Student: An arginine in a loop of the target sits against the body of this nanobody. What are the two proteins?

Tutor: The target is a GLPGLI family protein from Reichenbachiella, possibly just one domain of it, and the binder is a VHH of 116 residues. All structures and binding effects here come from a prediction model, not from laboratory measurement.

Student: Here are the sequences, each numbered sequentially, with no antibody numbering scheme.

Target: MKIRVLSFFLLLSISAHAQIDTIVKIEFQSLSRGYYEHISITEDSLVVRKNENRSAEESVNKRALSKKEWKSLLKEFNHVNLESLPVLESPTMKRAYDGARHSSLKVYSTKSFYEHLFDDDNPHTKLQPVMKCIRSIAN

Starting binder: QVQLVESGGGLVQPGGRLRLSCAASGFTSPINMTQWYRQSPGTERELVAAIFSPRDATDYGDSVKGRFTISRDNAKTTVYLEMNSLKPEDTATYYCSAYSAGRLYWGRGTQVTVSS

How do they meet?

Tutor: That arginine, the target's Arg33, forms a salt bridge with the binder's Asp59 and lies against its Leu47 and Ala50. Nearby, the CDR loops cover target strands carrying Gln29, Leu31, Tyr36 and Leu117. Each variant is compared with the template, meaning the best design so far.

Student: What does N32P in CDR1 do?

Tutor: Predicted affinity is about unchanged, so the template stays. The binder's Asn32 hydrogen-bonds to the target's Gln29, whereas proline rests against the target's Leu31. A nonpolar contact seems to make up for the lost polar one.

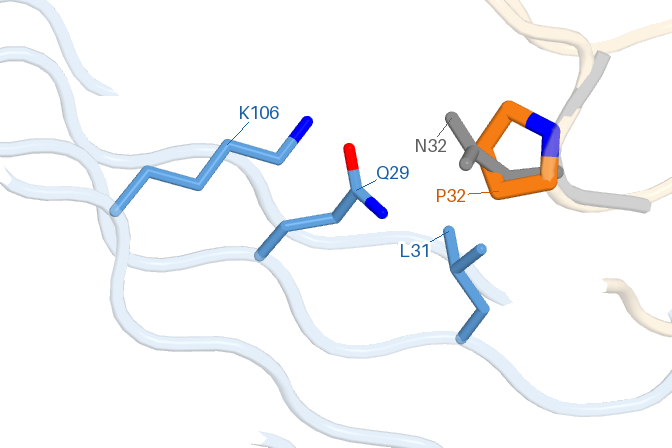
N32P near the target's Gln29, Leu31 and Lys106, with the old side chain in gray, the new one in orange and target residues in blue. Here and below, any dashes link polar atoms that lie close in one sampled model; some don't hold up in repeat predictions, and the text doesn't count them.

Student: And P54L, in CDR2?

Tutor: The predicted effect is negative. Pro54 sits against the target's Leu117, and with leucine the model cannot place the binder reliably. Both residues are nonpolar, so proline's compact shape or its restraint on the loop may be what matters.

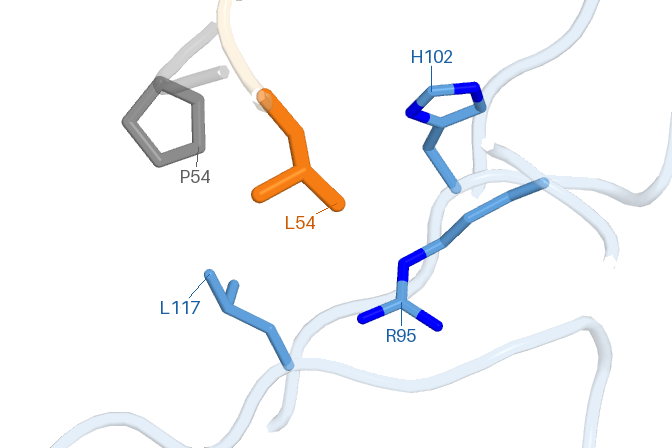
P54L with the target's Arg95, His102 and Leu117.

Student: What about Y99F in CDR3?

Tutor: It comes out far ahead in the prediction and becomes the template. Phenylalanine touches the same target residues as tyrosine: Gln29, Leu31 and Tyr36. The contacts therefore don't explain the gain. Only the hydroxyl is removed, and one possibility is that this polar group is costly to bury there.

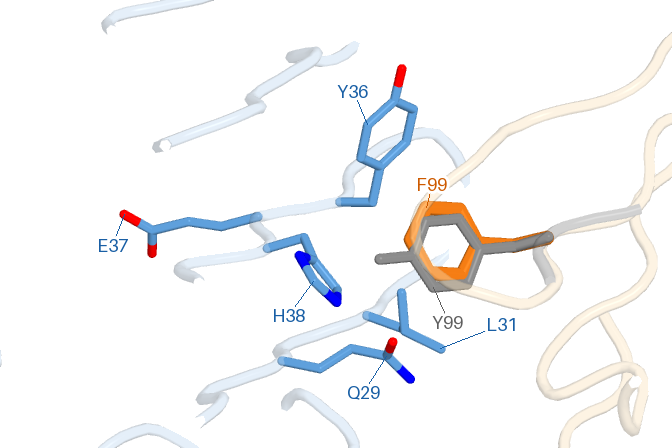
Y99F with the target's Gln29, Leu31, Tyr36, Glu37 and His38.

Student: How does R103Y, also in CDR3, fare?

Tutor: Predicted affinity decreases. The binder's Arg103 lies against the target's Arg49, putting two positive charges together. Tyrosine keeps that contact, removes the like charge and adds a hydrogen bond to Arg49, all of which looks favorable. However, the binder's framework Arg45 loses a hydrogen bond to the backbone of the target's Ser55, which may offset the local gain.

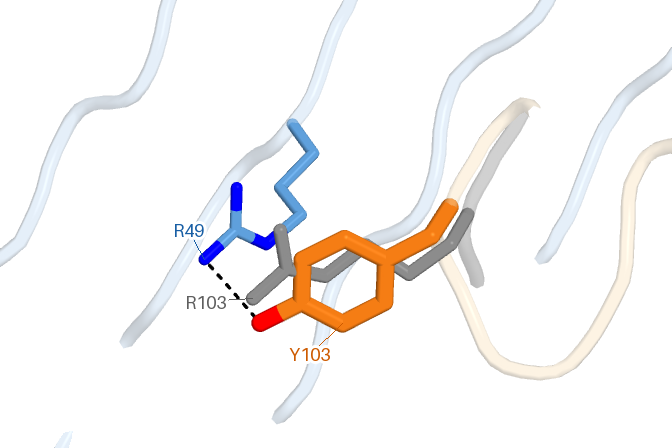
R103Y beside the target's Arg49.

Student: What happens with Q35K in CDR1?

Tutor: It is expected to be a much weaker binder. Gln35 hydrogen-bonds to the backbone of the target's Gly34, and with lysine no dependable binding arrangement emerges. A longer, charged side chain probably fits poorly where a neutral amide meets the loop.

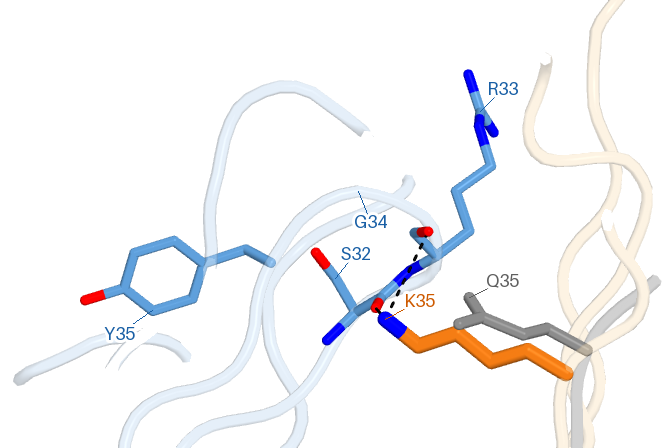
Q35K with the target's Ser32, Arg33, Gly34 and Tyr35.

Student: And N32E?

Tutor: This mutation is predicted to boost binding, and it joins Y99F in the template. Glutamate keeps asparagine's hydrogen bond to the target's Gln29 and adds a salt bridge to its Lys106. That bridge plausibly outweighs the costs: the target's Glu115 puts a like charge nearby, the binder's Phe99 loses touch with Gln29, and the bond from its Arg45 to Ser55 disappears. Since this variant improves without that bond, its loss is a doubtful explanation for R103Y.

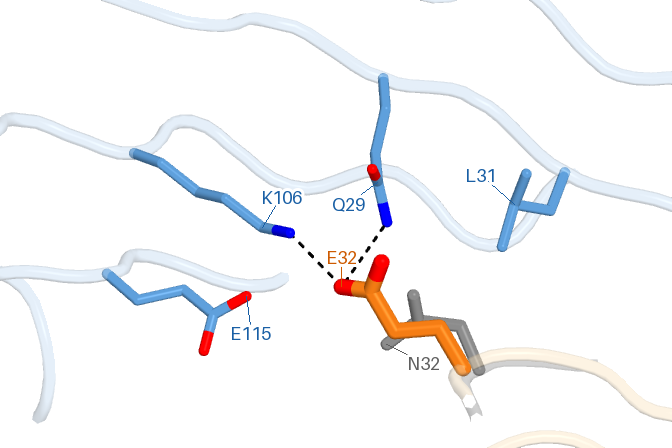
N32E with the target's Gln29, Leu31, Lys106 and Glu115.

Student: What does F99L do?

Tutor: Predicted affinity decreases sharply. In the current template, Phe99 nestles against the target's Leu31, Tyr36 and His38, while the leucine variant has no trustworthy placement. Being hydrophobic is apparently not enough, and the broad, flat ring may be needed to span these side chains.

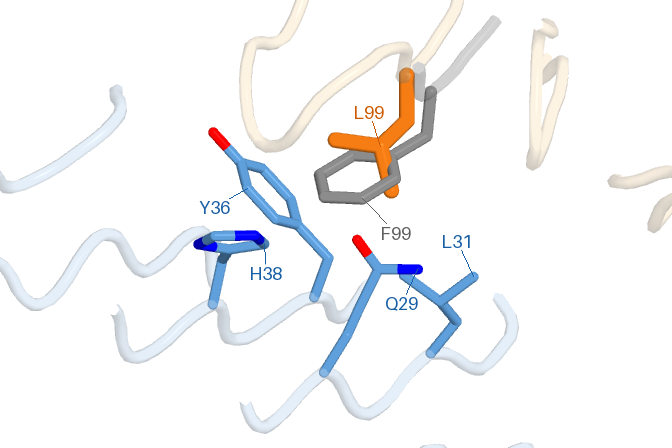
F99L with the target's Gln29, Leu31, Tyr36 and His38.

Student: How about E32L?

Tutor: The predicted effect is strongly negative, and the model no longer settles on a complex. Leucine can make neither the hydrogen bond to the target's Gln29 nor the salt bridge to Lys106. Proline lacks both too, yet it matched asparagine, so leucine's bulk in these polar surroundings may add to the damage.

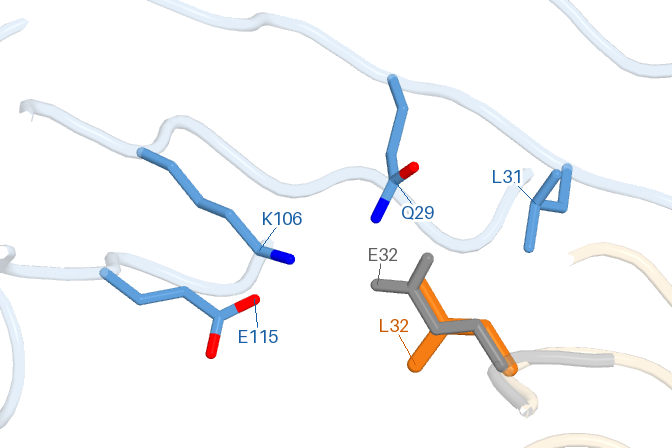
E32L with the target's Gln29, Leu31, Lys106 and Glu115.

Student: And L104E, in CDR3?

Tutor: It comes out behind in the prediction. Glutamate still leans on the target's Tyr36, as leucine does, and the binder's Phe99 even regains contact with Gln29. The likely problem is chemical: a carboxylate is a poorer partner for an aromatic face than a nonpolar side chain, and it gains no salt bridge here.

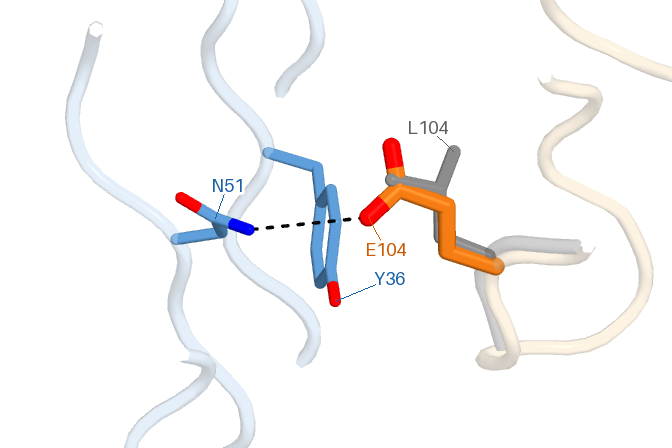
L104E with the target's Tyr36 and Asn51.

Student: What is the result of F52L in CDR2?

Tutor: It is predicted to diminish binding greatly. Phe52 fits against the target's Leu31, Ser32 and His102, and with leucine the binder's position becomes uncertain. The smaller, branched side chain presumably cannot reproduce the ring's coverage.

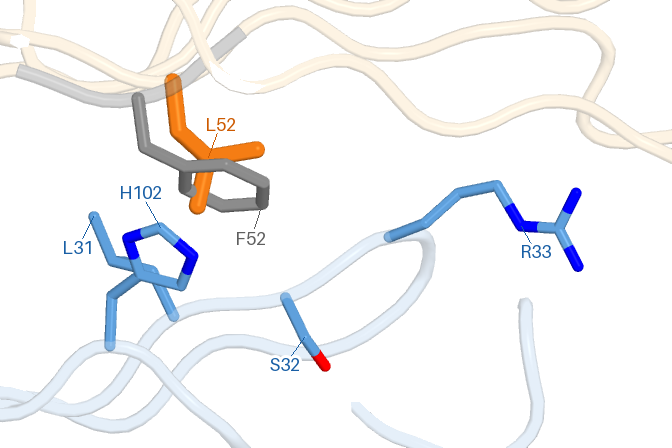
F52L with the target's Leu31, Ser32, Arg33 and His102.

Student: What about Q35D?

Tutor: The variant falls far behind in the prediction, with no reliable complex to inspect. Aspartate is shorter than glutamine and, once ionized, cannot donate a hydrogen bond, so it may fail to engage the backbone of the target's Gly34. With both charges faring badly, the neutral amide appears to suit this spot.

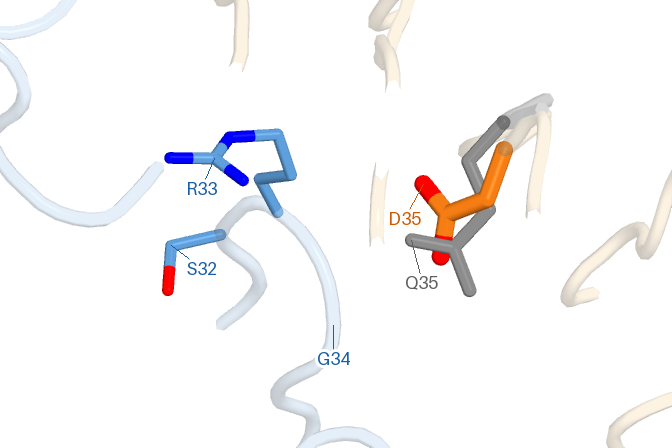
Q35D with the target's Ser32, Arg33 and Gly34.

Student: And F52V?

Tutor: A much weaker binder is expected, and the model is unsure how it would dock. Valine is smaller still than leucine, so it probably leaves unfilled much of the space Phe52 occupies between the target's Leu31, Ser32 and His102.

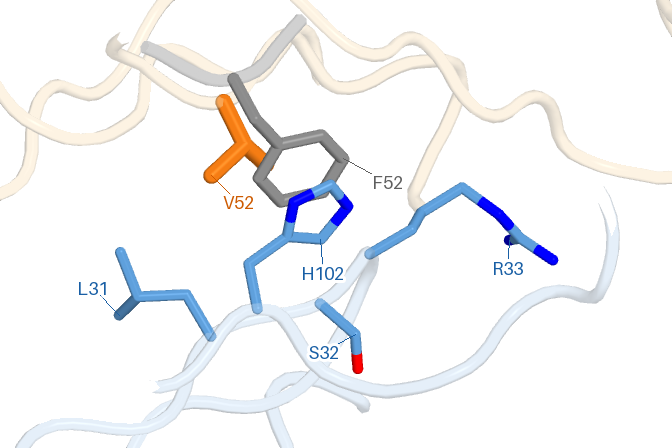
F52V with the target's Leu31, Ser32, Arg33 and His102.

Student: How does L104M turn out?

Tutor: Predicted affinity increases, so the template now carries N32E+Y99F+L104M. Methionine lies on the target's Tyr36 just as leucine does, and the binder's Met33 picks up a contact with the target's Ser32. A flexible, sulfur-containing chain often suits aromatic rings, and it may let the interface settle more snugly. That fits glutamate's poorer showing, since methionine remains nonpolar.

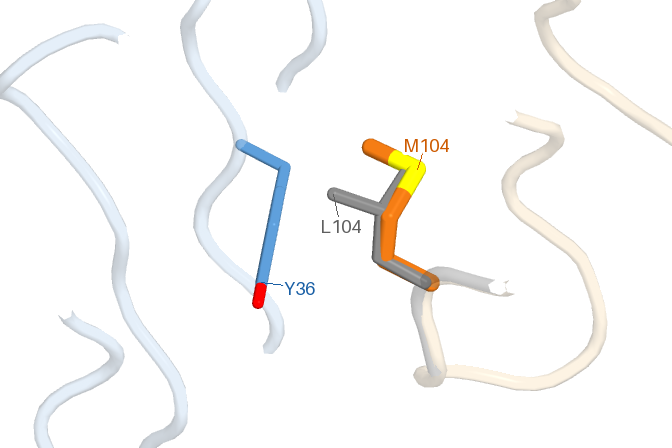
L104M beside the target's Tyr36.

Student: What does F99Y do in this template?

Tutor: The predicted effect is negative, and phenylalanine stays. Tyrosine touches and hydrogen-bonds to the target's Gln29 and keeps Leu31 and Tyr36, but gives up His38. The binder's Arg103 also stops resting on the target's Arg49. The hydroxyl may draw the ring into a less favorable position. Phenylalanine is thus preferred in both backgrounds, even when tyrosine finds a hydrogen bond partner.

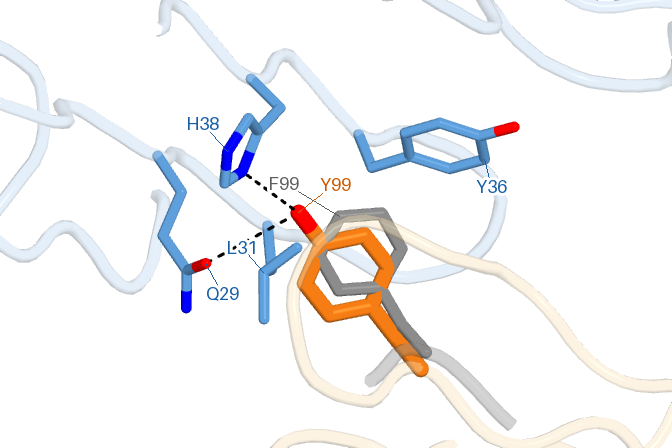
F99Y with the target's Gln29, Leu31, Tyr36 and His38.

Student: And G102P, in CDR3?

Tutor: It is predicted to diminish binding. The binder's Gly102 only grazes the target's His38 and Arg49, while proline presses against both. Meanwhile the neighboring Arg103 loses its packing against Arg49. Proline allows far fewer backbone shapes than glycine, so the extra contact may come at the price of a distorted loop.

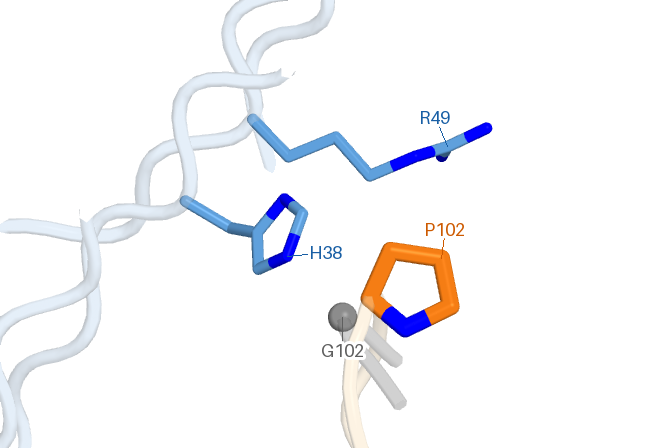
G102P with the target's His38 and Arg49.

Student: What happens with F99K?

Tutor: Predicted affinity decreases steeply, and no convincing bound structure is found. Lysine removes the ring and brings a positive charge to the patch formed by the target's Leu31, Tyr36 and His38. Taken with leucine and tyrosine, this suggests a preference for a side chain that is both aromatic and nonpolar.

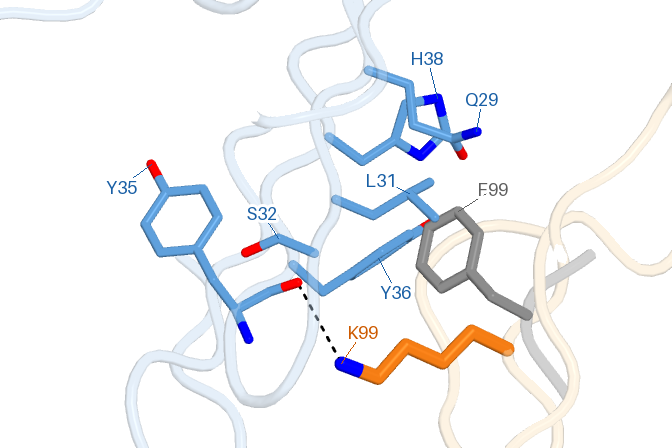
F99K with the target's Gln29, Leu31, Ser32, Tyr35, Tyr36 and His38.

Student: And F52I?

Tutor: It comes out behind in the prediction, though by less than leucine or valine did in the previous template. Isoleucine holds on to the target's Ser32 and His102 but misses Leu31, and the binder's framework Tyr60 loses a backbone hydrogen bond to the target's Arg33. The ring seems necessary to reach all three neighbors. Why isoleucine does better than leucine is unclear from the contacts.

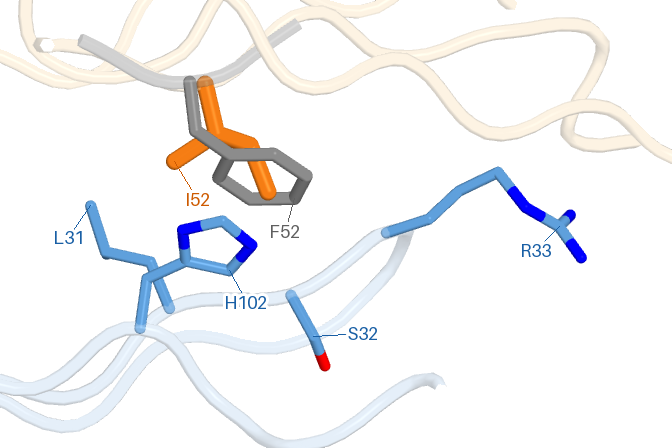
F52I with the target's Leu31, Ser32, Arg33 and His102.

Student: Which design is best overall?

Tutor: The one with N32E+Y99F+L104M. It is expected to be a much stronger binder than the starting nanobody, and its interface is modelled with confidence. Y99F gives the largest predicted step.

Final binder: QVQLVESGGGLVQPGGRLRLSCAASGFTSPIEMTQWYRQSPGTERELVAAIFSPRDATDYGDSVKGRFTISRDNAKTTVYLEMNSLKPEDTATYYCSAFSAGRMYWGRGTQVTVSS

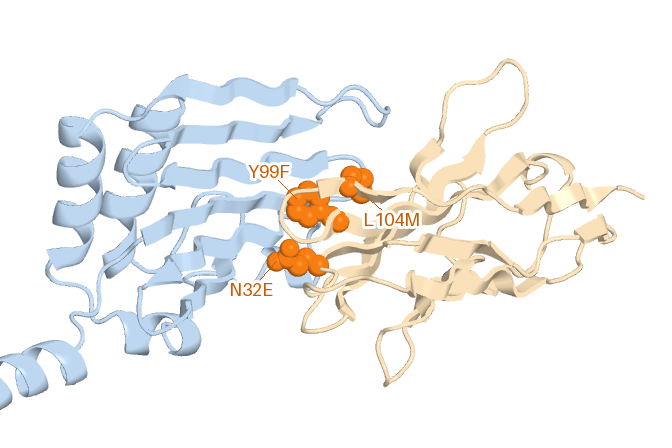
The final complex, with the target in pale blue, the binder in pale orange and the side chains changed by N32E+Y99F+L104M as orange spheres.

Student: So what does this target want from a binder?

Tutor: The predictions favor phenylalanines at binder positions 52 and 99, both against the target's Leu31, with the first also reaching Ser32 and His102 and the second Tyr36 and His38. They favor glutamate at 32 for the target's Gln29 and Lys106, glutamine at 35 for the Gly34 backbone, methionine at 104 on Tyr36, and proline at 54 against Leu117. The target's Arg33 is held by the binder's Leu47, Ala50, Asp59 and Tyr60, though no variant tests those positions.

They disfavor aliphatic replacements for either ring, tyrosine or lysine at 99, a charge at 35, glutamate at 104, leucine at 32 or 54, and proline in place of Gly102. They also favor keeping Arg103 over tyrosine despite the like charge beside it, so a new hydrogen bond or an extra contact does not by itself mean stronger predicted binding.